Client: Which residue stands out at this site on VapC, a ribonuclease from the Bacteroidota/Chlorobiota group?

Consultant: An arginine in a loop, beside helices bearing aromatic side chains. All structures and binding outcomes here are computational estimates, and none has been measured.

Client: The target is: MIVVDTDVVSAFWIRGGRTSVARQARKRDGDWVVPPLWRSEFRSVLRQYLVGGYVSLGQALWFAEKAEADLRGRERATGTADVLRLVERTGHSAYDCEYVALAEAEGARLVTGDRTVARLFPTTAVLLEDFAAGG

My starting nanobody, numbered sequentially, is: QVQLQESGGGLVQAGGSLRLSCAASGSLSGIQEMDWDRQAPGKQRELVATISIAGETDYADSVKGRFTISRDNAKNTVYLQMNSLKPEDTAVYYCNALLLISADDWETYWGQGTQVTVSS

How do they meet?

Consultant: That arginine, target R15, meets binder Q32, E33, S52 and L98. CDR3 covers target F12, W13 and W62, CDR2 reaches I14, Y49 and V55, and framework R71 and N73 hydrogen-bond to the target backbone around Y54. Each variant is compared with the reference, the best design so far.

Client: What does L28F/L100V do?

Consultant: Computed binding drops sharply. In CDR1, F28 only grazes target Q59, as leucine does. In CDR3, the shorter V100 still meets target W13 and W62, but binder A54 and A103 lose hydrogen bonds to target R15 and R23. Either swap could be responsible.

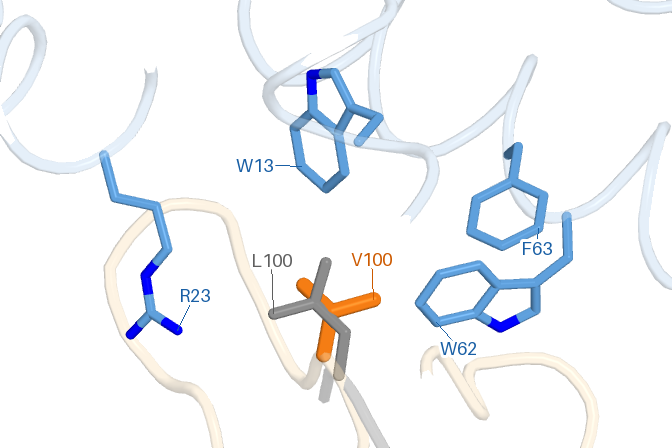
L100V near target W13, R23, W62 and F63, with the old side chain gray, the new orange and target residues blue. These views use one predicted model apiece and draw its polar contacts as dashes; the discussion ignores those that don't recur across predictions.

Client: And E33P, in CDR1?

Consultant: It is predicted to weaken binding greatly, leaving no reliable pose. E33 forms a salt bridge with target R15. Proline removes the charge and constrains the backbone, and both may matter.

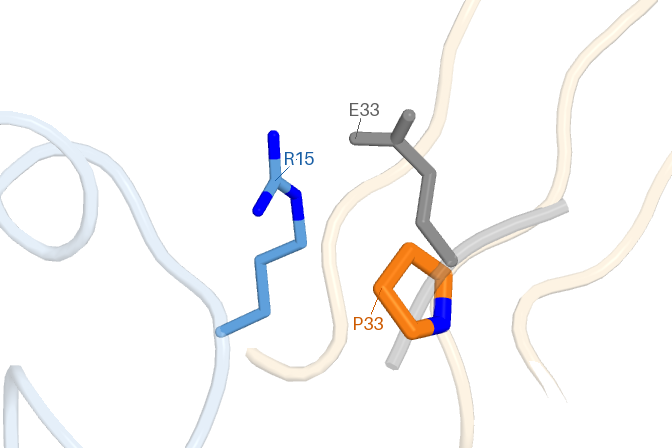
E33P laid onto the earlier pose, beside target R15.

Client: How about S52N/D104N?

Consultant: Expect it to hurt badly. In CDR2, S52 hydrogen-bonds to the backbone of target R15, while CDR3's D104 skims target R26. The variant's placement is uncertain, so crowding at 52 and lost charge at 104 are only guesses.

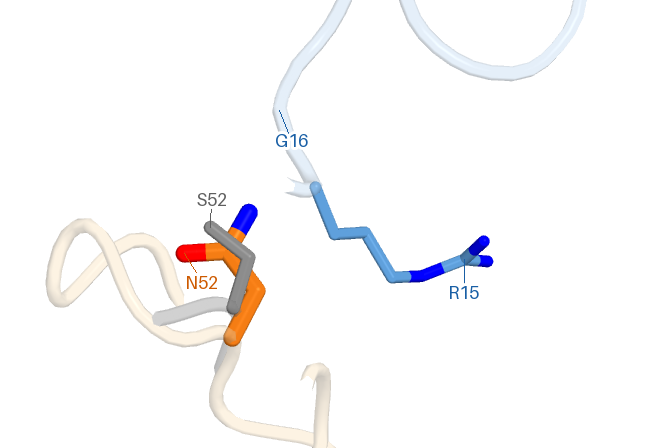
S52N with target R15 and G16.

Client: A54E/S102I?

Consultant: Computed binding falls steeply, again without a trustworthy pose. CDR2's A54 rests against target Y49, and CDR3's S102 brushes target W13. A charge may suit the surroundings of 54 poorly, but the swaps aren't separated.

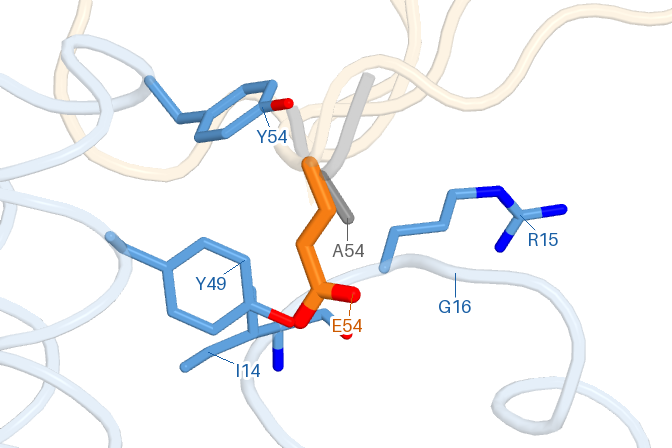
A54E laid onto the earlier pose, among target I14, R15, G16, Y49 and Y54.

Client: What about S29D/L98V?

Consultant: Computed binding goes up, making this the reference. CDR1's D29 lies against target W62 as serine does, and binder I53 gains target F63. Yet CDR3's V98 gives up leucine's contact with target R15, and binder S52 and A54 lose their hydrogen bonds there. The contacts don't readily explain the gain.

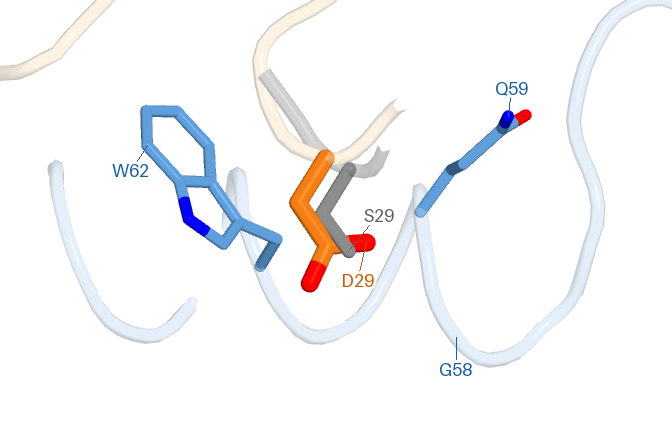
S29D near target G58, Q59 and W62.

Client: Then L28K?

Consultant: A large loss of binding is predicted, and no dependable pose emerges. L28 hardly reaches target Q59, so perhaps its hydrophobic side chain supports CDR1's shape in a way lysine cannot.

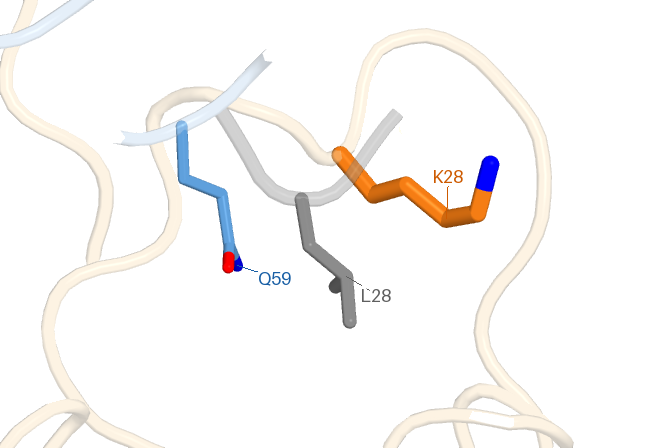
L28K beside target Q59.

Client: G30S/E33V, both in CDR1?

Consultant: Computed binding goes far down, and the nanobody sits differently. Glycine's faint contact with target W62 and F63 disappears with serine. V33 meets target W62 in place of the R15 salt bridge. Like E33P, this suggests the acid anchors the pose, though G30S may contribute.

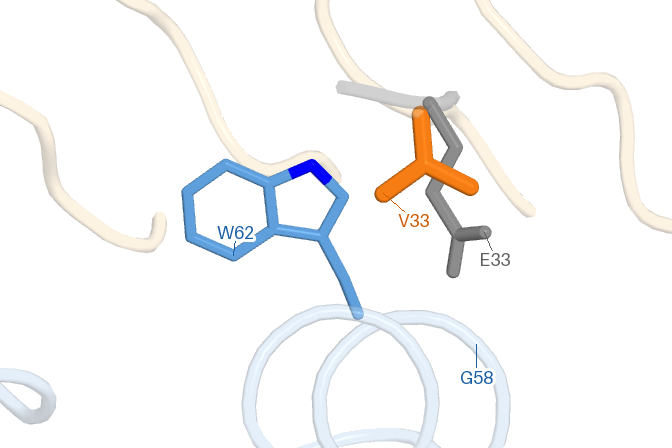
E33V near target G58 and W62, with the old binder laid onto the new pose.

Client: What happens with D29G/A103V?

Consultant: It is expected to hurt severely, and the pose becomes uncertain. Glycine removes the side chain facing target W62. CDR3's A103 nestles against target F12 and W13, its backbone bonding to R23, and valine might be too bulky there.

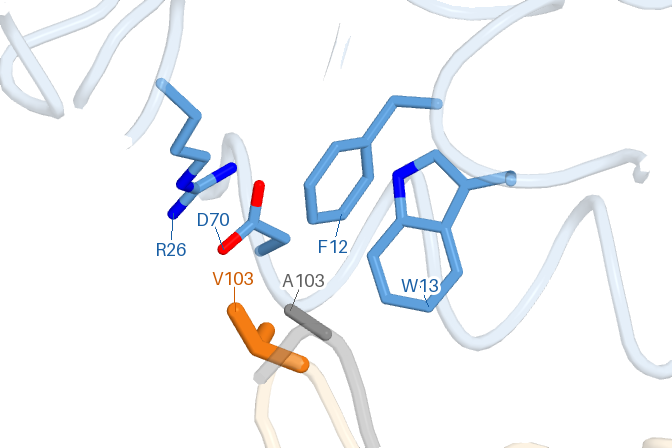
A103V among target F12, W13, R26 and D70.

Client: And I101L, in CDR3?

Consultant: Computed binding holds about level, so the reference stays. Both isomers merely skim target W62 and K66, which probably makes their branching unimportant.

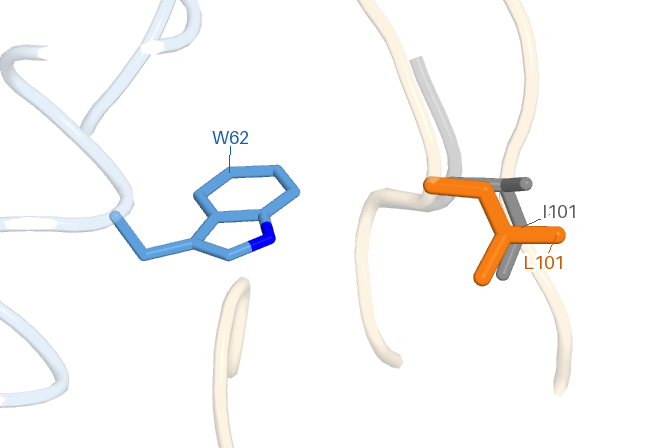
I101L beside target W62.

Client: G30F/L100V?

Consultant: Binding is predicted to weaken drastically, with no credible pose. A large ring replaces the glycine near target W62 and F63, while valine shortens the side chain against W13 and W62. Both variants carrying L100V fare poorly, but neither isolates it.

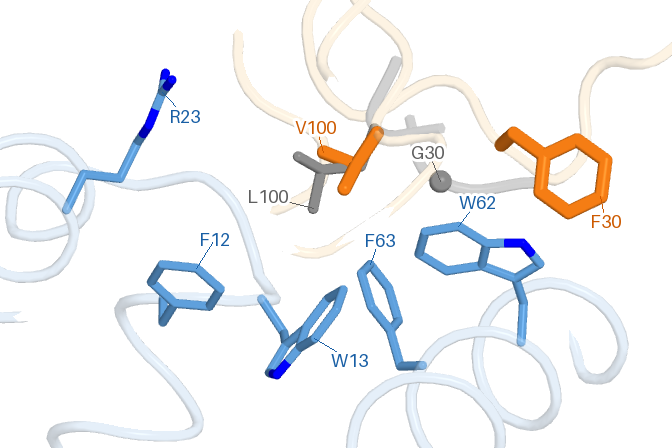
L100V and G30F with target F12, W13, R23, W62 and F63.

Client: What does A54L do?

Consultant: It is predicted to strengthen binding and becomes the reference. Alanine's side chain meets only target Y49, whereas leucine also reaches target I14 and Y54, plausibly filling a hydrophobic patch. Binder I31 gains target Q59, although binder I53 and N73 lose some packing.

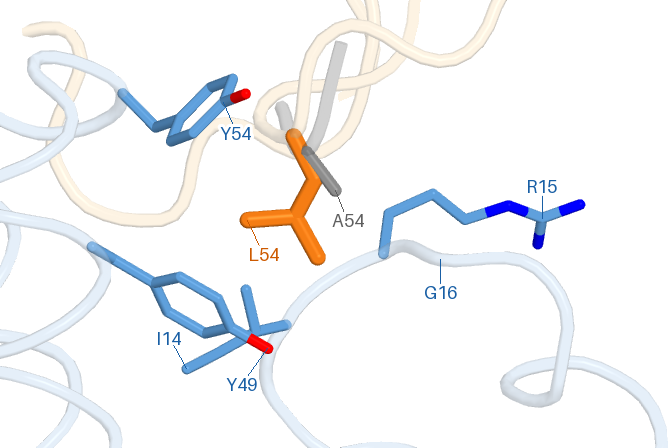
A54L among target I14, R15, G16, Y49 and Y54.

Client: How does I31L/W106Y fare?

Consultant: Computed binding rises, and both swaps enter the reference. In CDR3, W106 has no stable target contact, while Y106 lies against target R23 and hydrogen-bonds to it. CDR1's L31 loosens its contact with target Q59, but binder L28's backbone now bonds to Q59, and binder L100 reaches R23. Tyrosine's ring and hydroxyl suit arginine, though the credit may be shared.

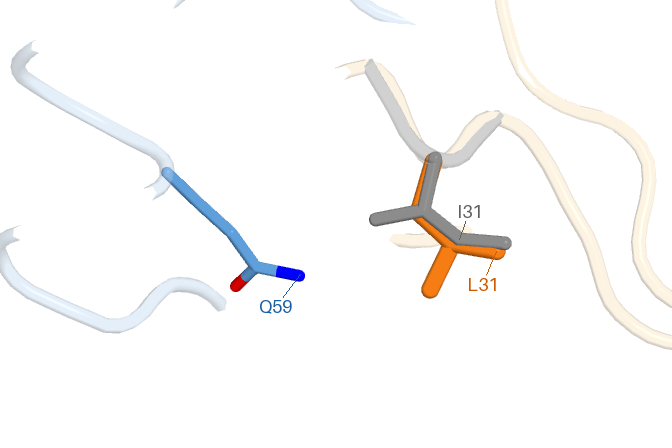
I31L beside target Q59.

Client: L31N/I101R?

Consultant: That pair is expected to hurt. Position 31 still grazes target Q59 and F63, and 101 still skims target W62 and K66. Both become polar, but the unchanged contacts leave the loss unexplained.

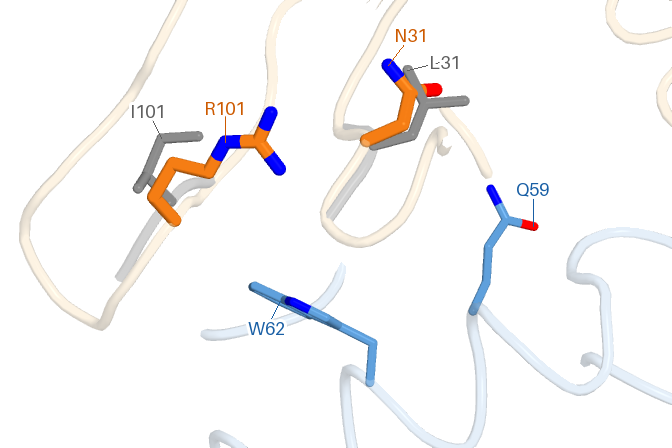
L31N and I101R with target Q59 and W62.

Client: And D29E/D104P?

Consultant: Computed binding drops a long way. E29 keeps aspartate's contact with target W62, but P104 loses a slight touch on target R23, and binder L100 and A103 let go of R23 too. Proline may distort CDR3, though its effect isn't isolated.

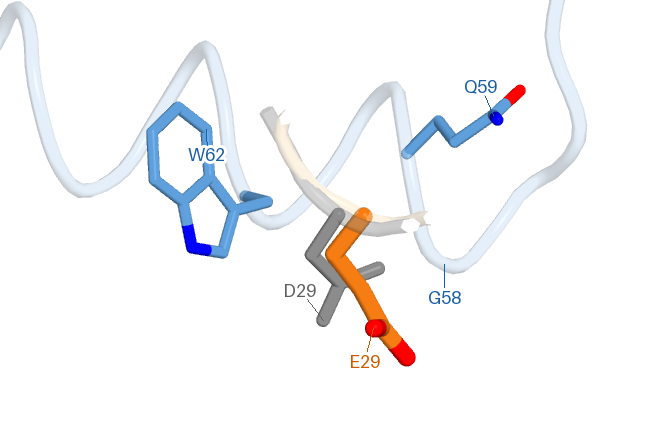
D29E near target G58, Q59 and W62.

Client: What about Q32Y/L54I?

Consultant: The prediction is weaker binding. CDR1's Y32 touches target R15 and T19 but lacks glutamine's hydrogen bonds to the W13 and R15 backbone. Binder I54 keeps target Y49 while losing I14 and Y54. Binder S52 and I53 recover contacts, apparently too little to compensate.

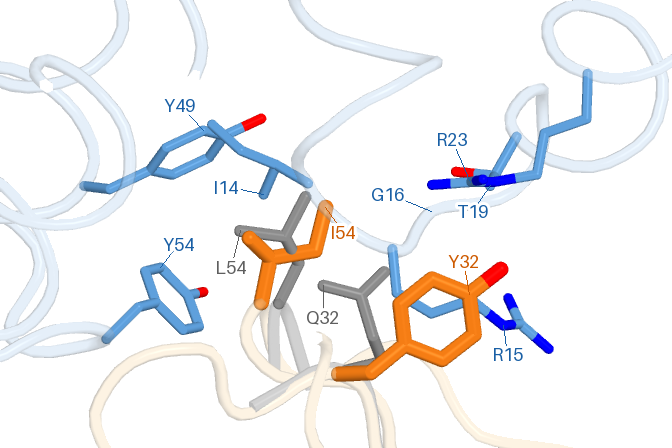
L54I and Q32Y with target I14, R15, G16, T19, R23, Y49 and Y54.

Client: I53P/L54I, both in CDR2?

Consultant: Computed binding goes down heavily. P53 touches target R15, abandoning isoleucine's hold on V55 and F63, and I54 again reaches only target Y49. Binder Q32 also loses its bond to R15's backbone. Reduced hydrophobic coverage is a likely cause.

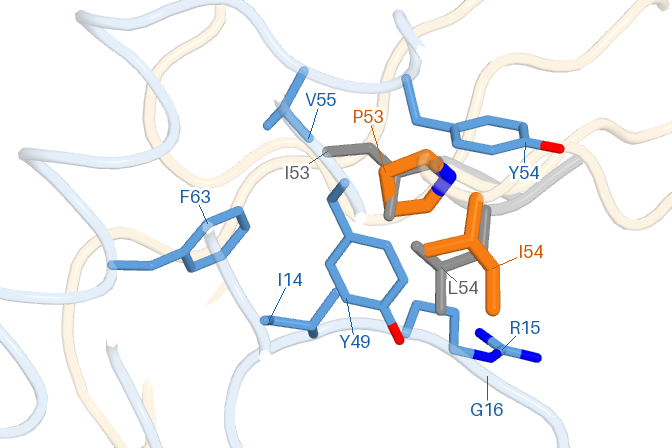
L54I and I53P with target I14, R15, G16, Y49, Y54, V55 and F63.

Client: And L100D?

Consultant: It is predicted to weaken binding markedly. Aspartate makes salt bridges with target R15 and R23 and keeps W62, but loses leucine's contact with W13. Binder A103 and Y106 also lose their hydrogen bonds to R23. Charge pairing seems a poor trade for hydrophobic bulk beside these tryptophans.

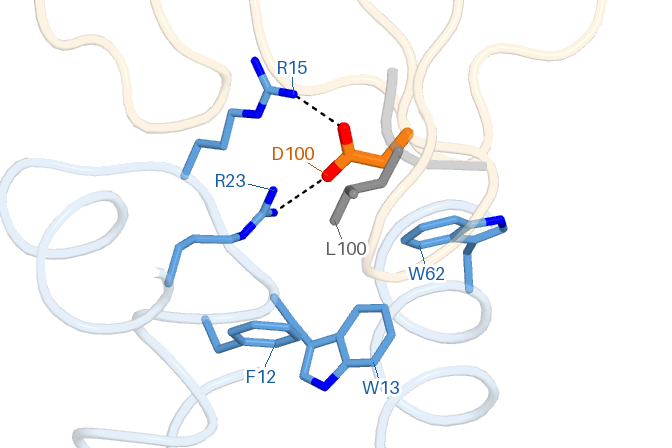
L100D among target F12, W13, R15, R23 and W62.

Client: D29V/I101T?

Consultant: Computed binding is essentially unchanged, and the reference stands. V29 rests against target W62 as aspartate does, and T101 remains at the fringe of W62 and K66. A charge at 29 appears dispensable.

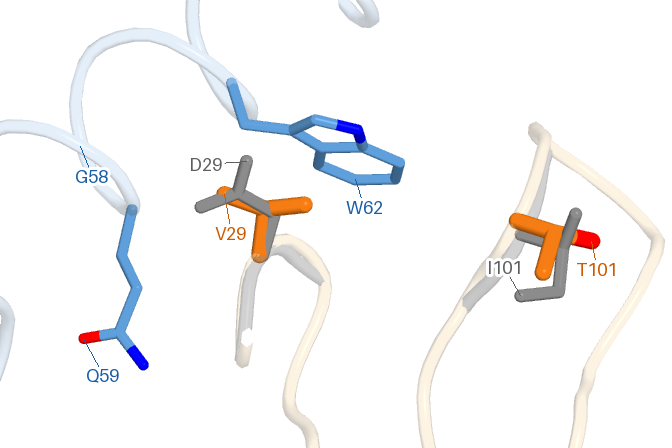
D29V and I101T with target G58, Q59 and W62.

Client: Which design comes out best?

Consultant: The one carrying S29D/I31L/A54L/L98V/W106Y, with a confidently modelled interface and far stronger predicted binding than the start.

Its sequence is: QVQLQESGGGLVQAGGSLRLSCAASGSLDGLQEMDWDRQAPGKQRELVATISILGETDYADSVKGRFTISRDNAKNTVYLQMNSLKPEDTAVYYCNAVLLISADDYETYWGQGTQVTVSS

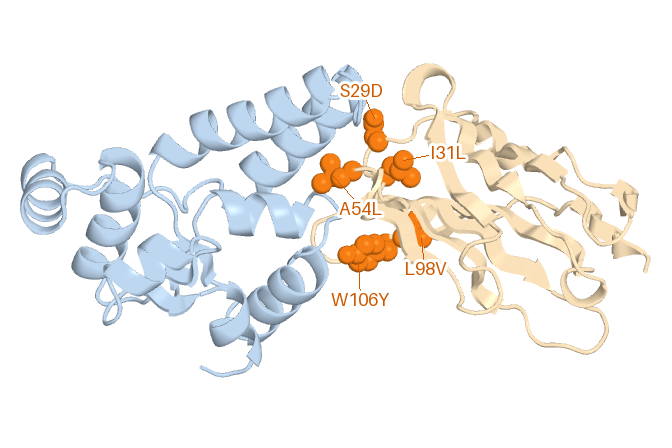
The final complex, with the target pale blue, the binder pale orange and side chains differing from the start as orange spheres.

Client: What does this target want from a binder?

Consultant: The predictions favor polar partners for its arginine loop: binder E33 for the salt bridge to R15, and Q32 for bonds to the backbone. They favor hydrophobic side chains nearby: binder I53 against target V55 and F63, L54 against target I14, Y49 and Y54, and L100 against target W13 and W62. Single swaps support E33, L54 and L100 most directly.

The best design also keeps a small A103 against target F12 and W13, Y106 beside target R23, and backbone hydrogen bonds from binder E56, R71 and N73. Positions 29 and 101 accept some variety.

The predictions argue against proline at 33, lysine at 28 and aspartate at 100. On evidence from paired swaps only, they also discourage replacing G30, enlarging A103, isoleucine or glutamate at 54, valine at 100, and proline at 53 or 104.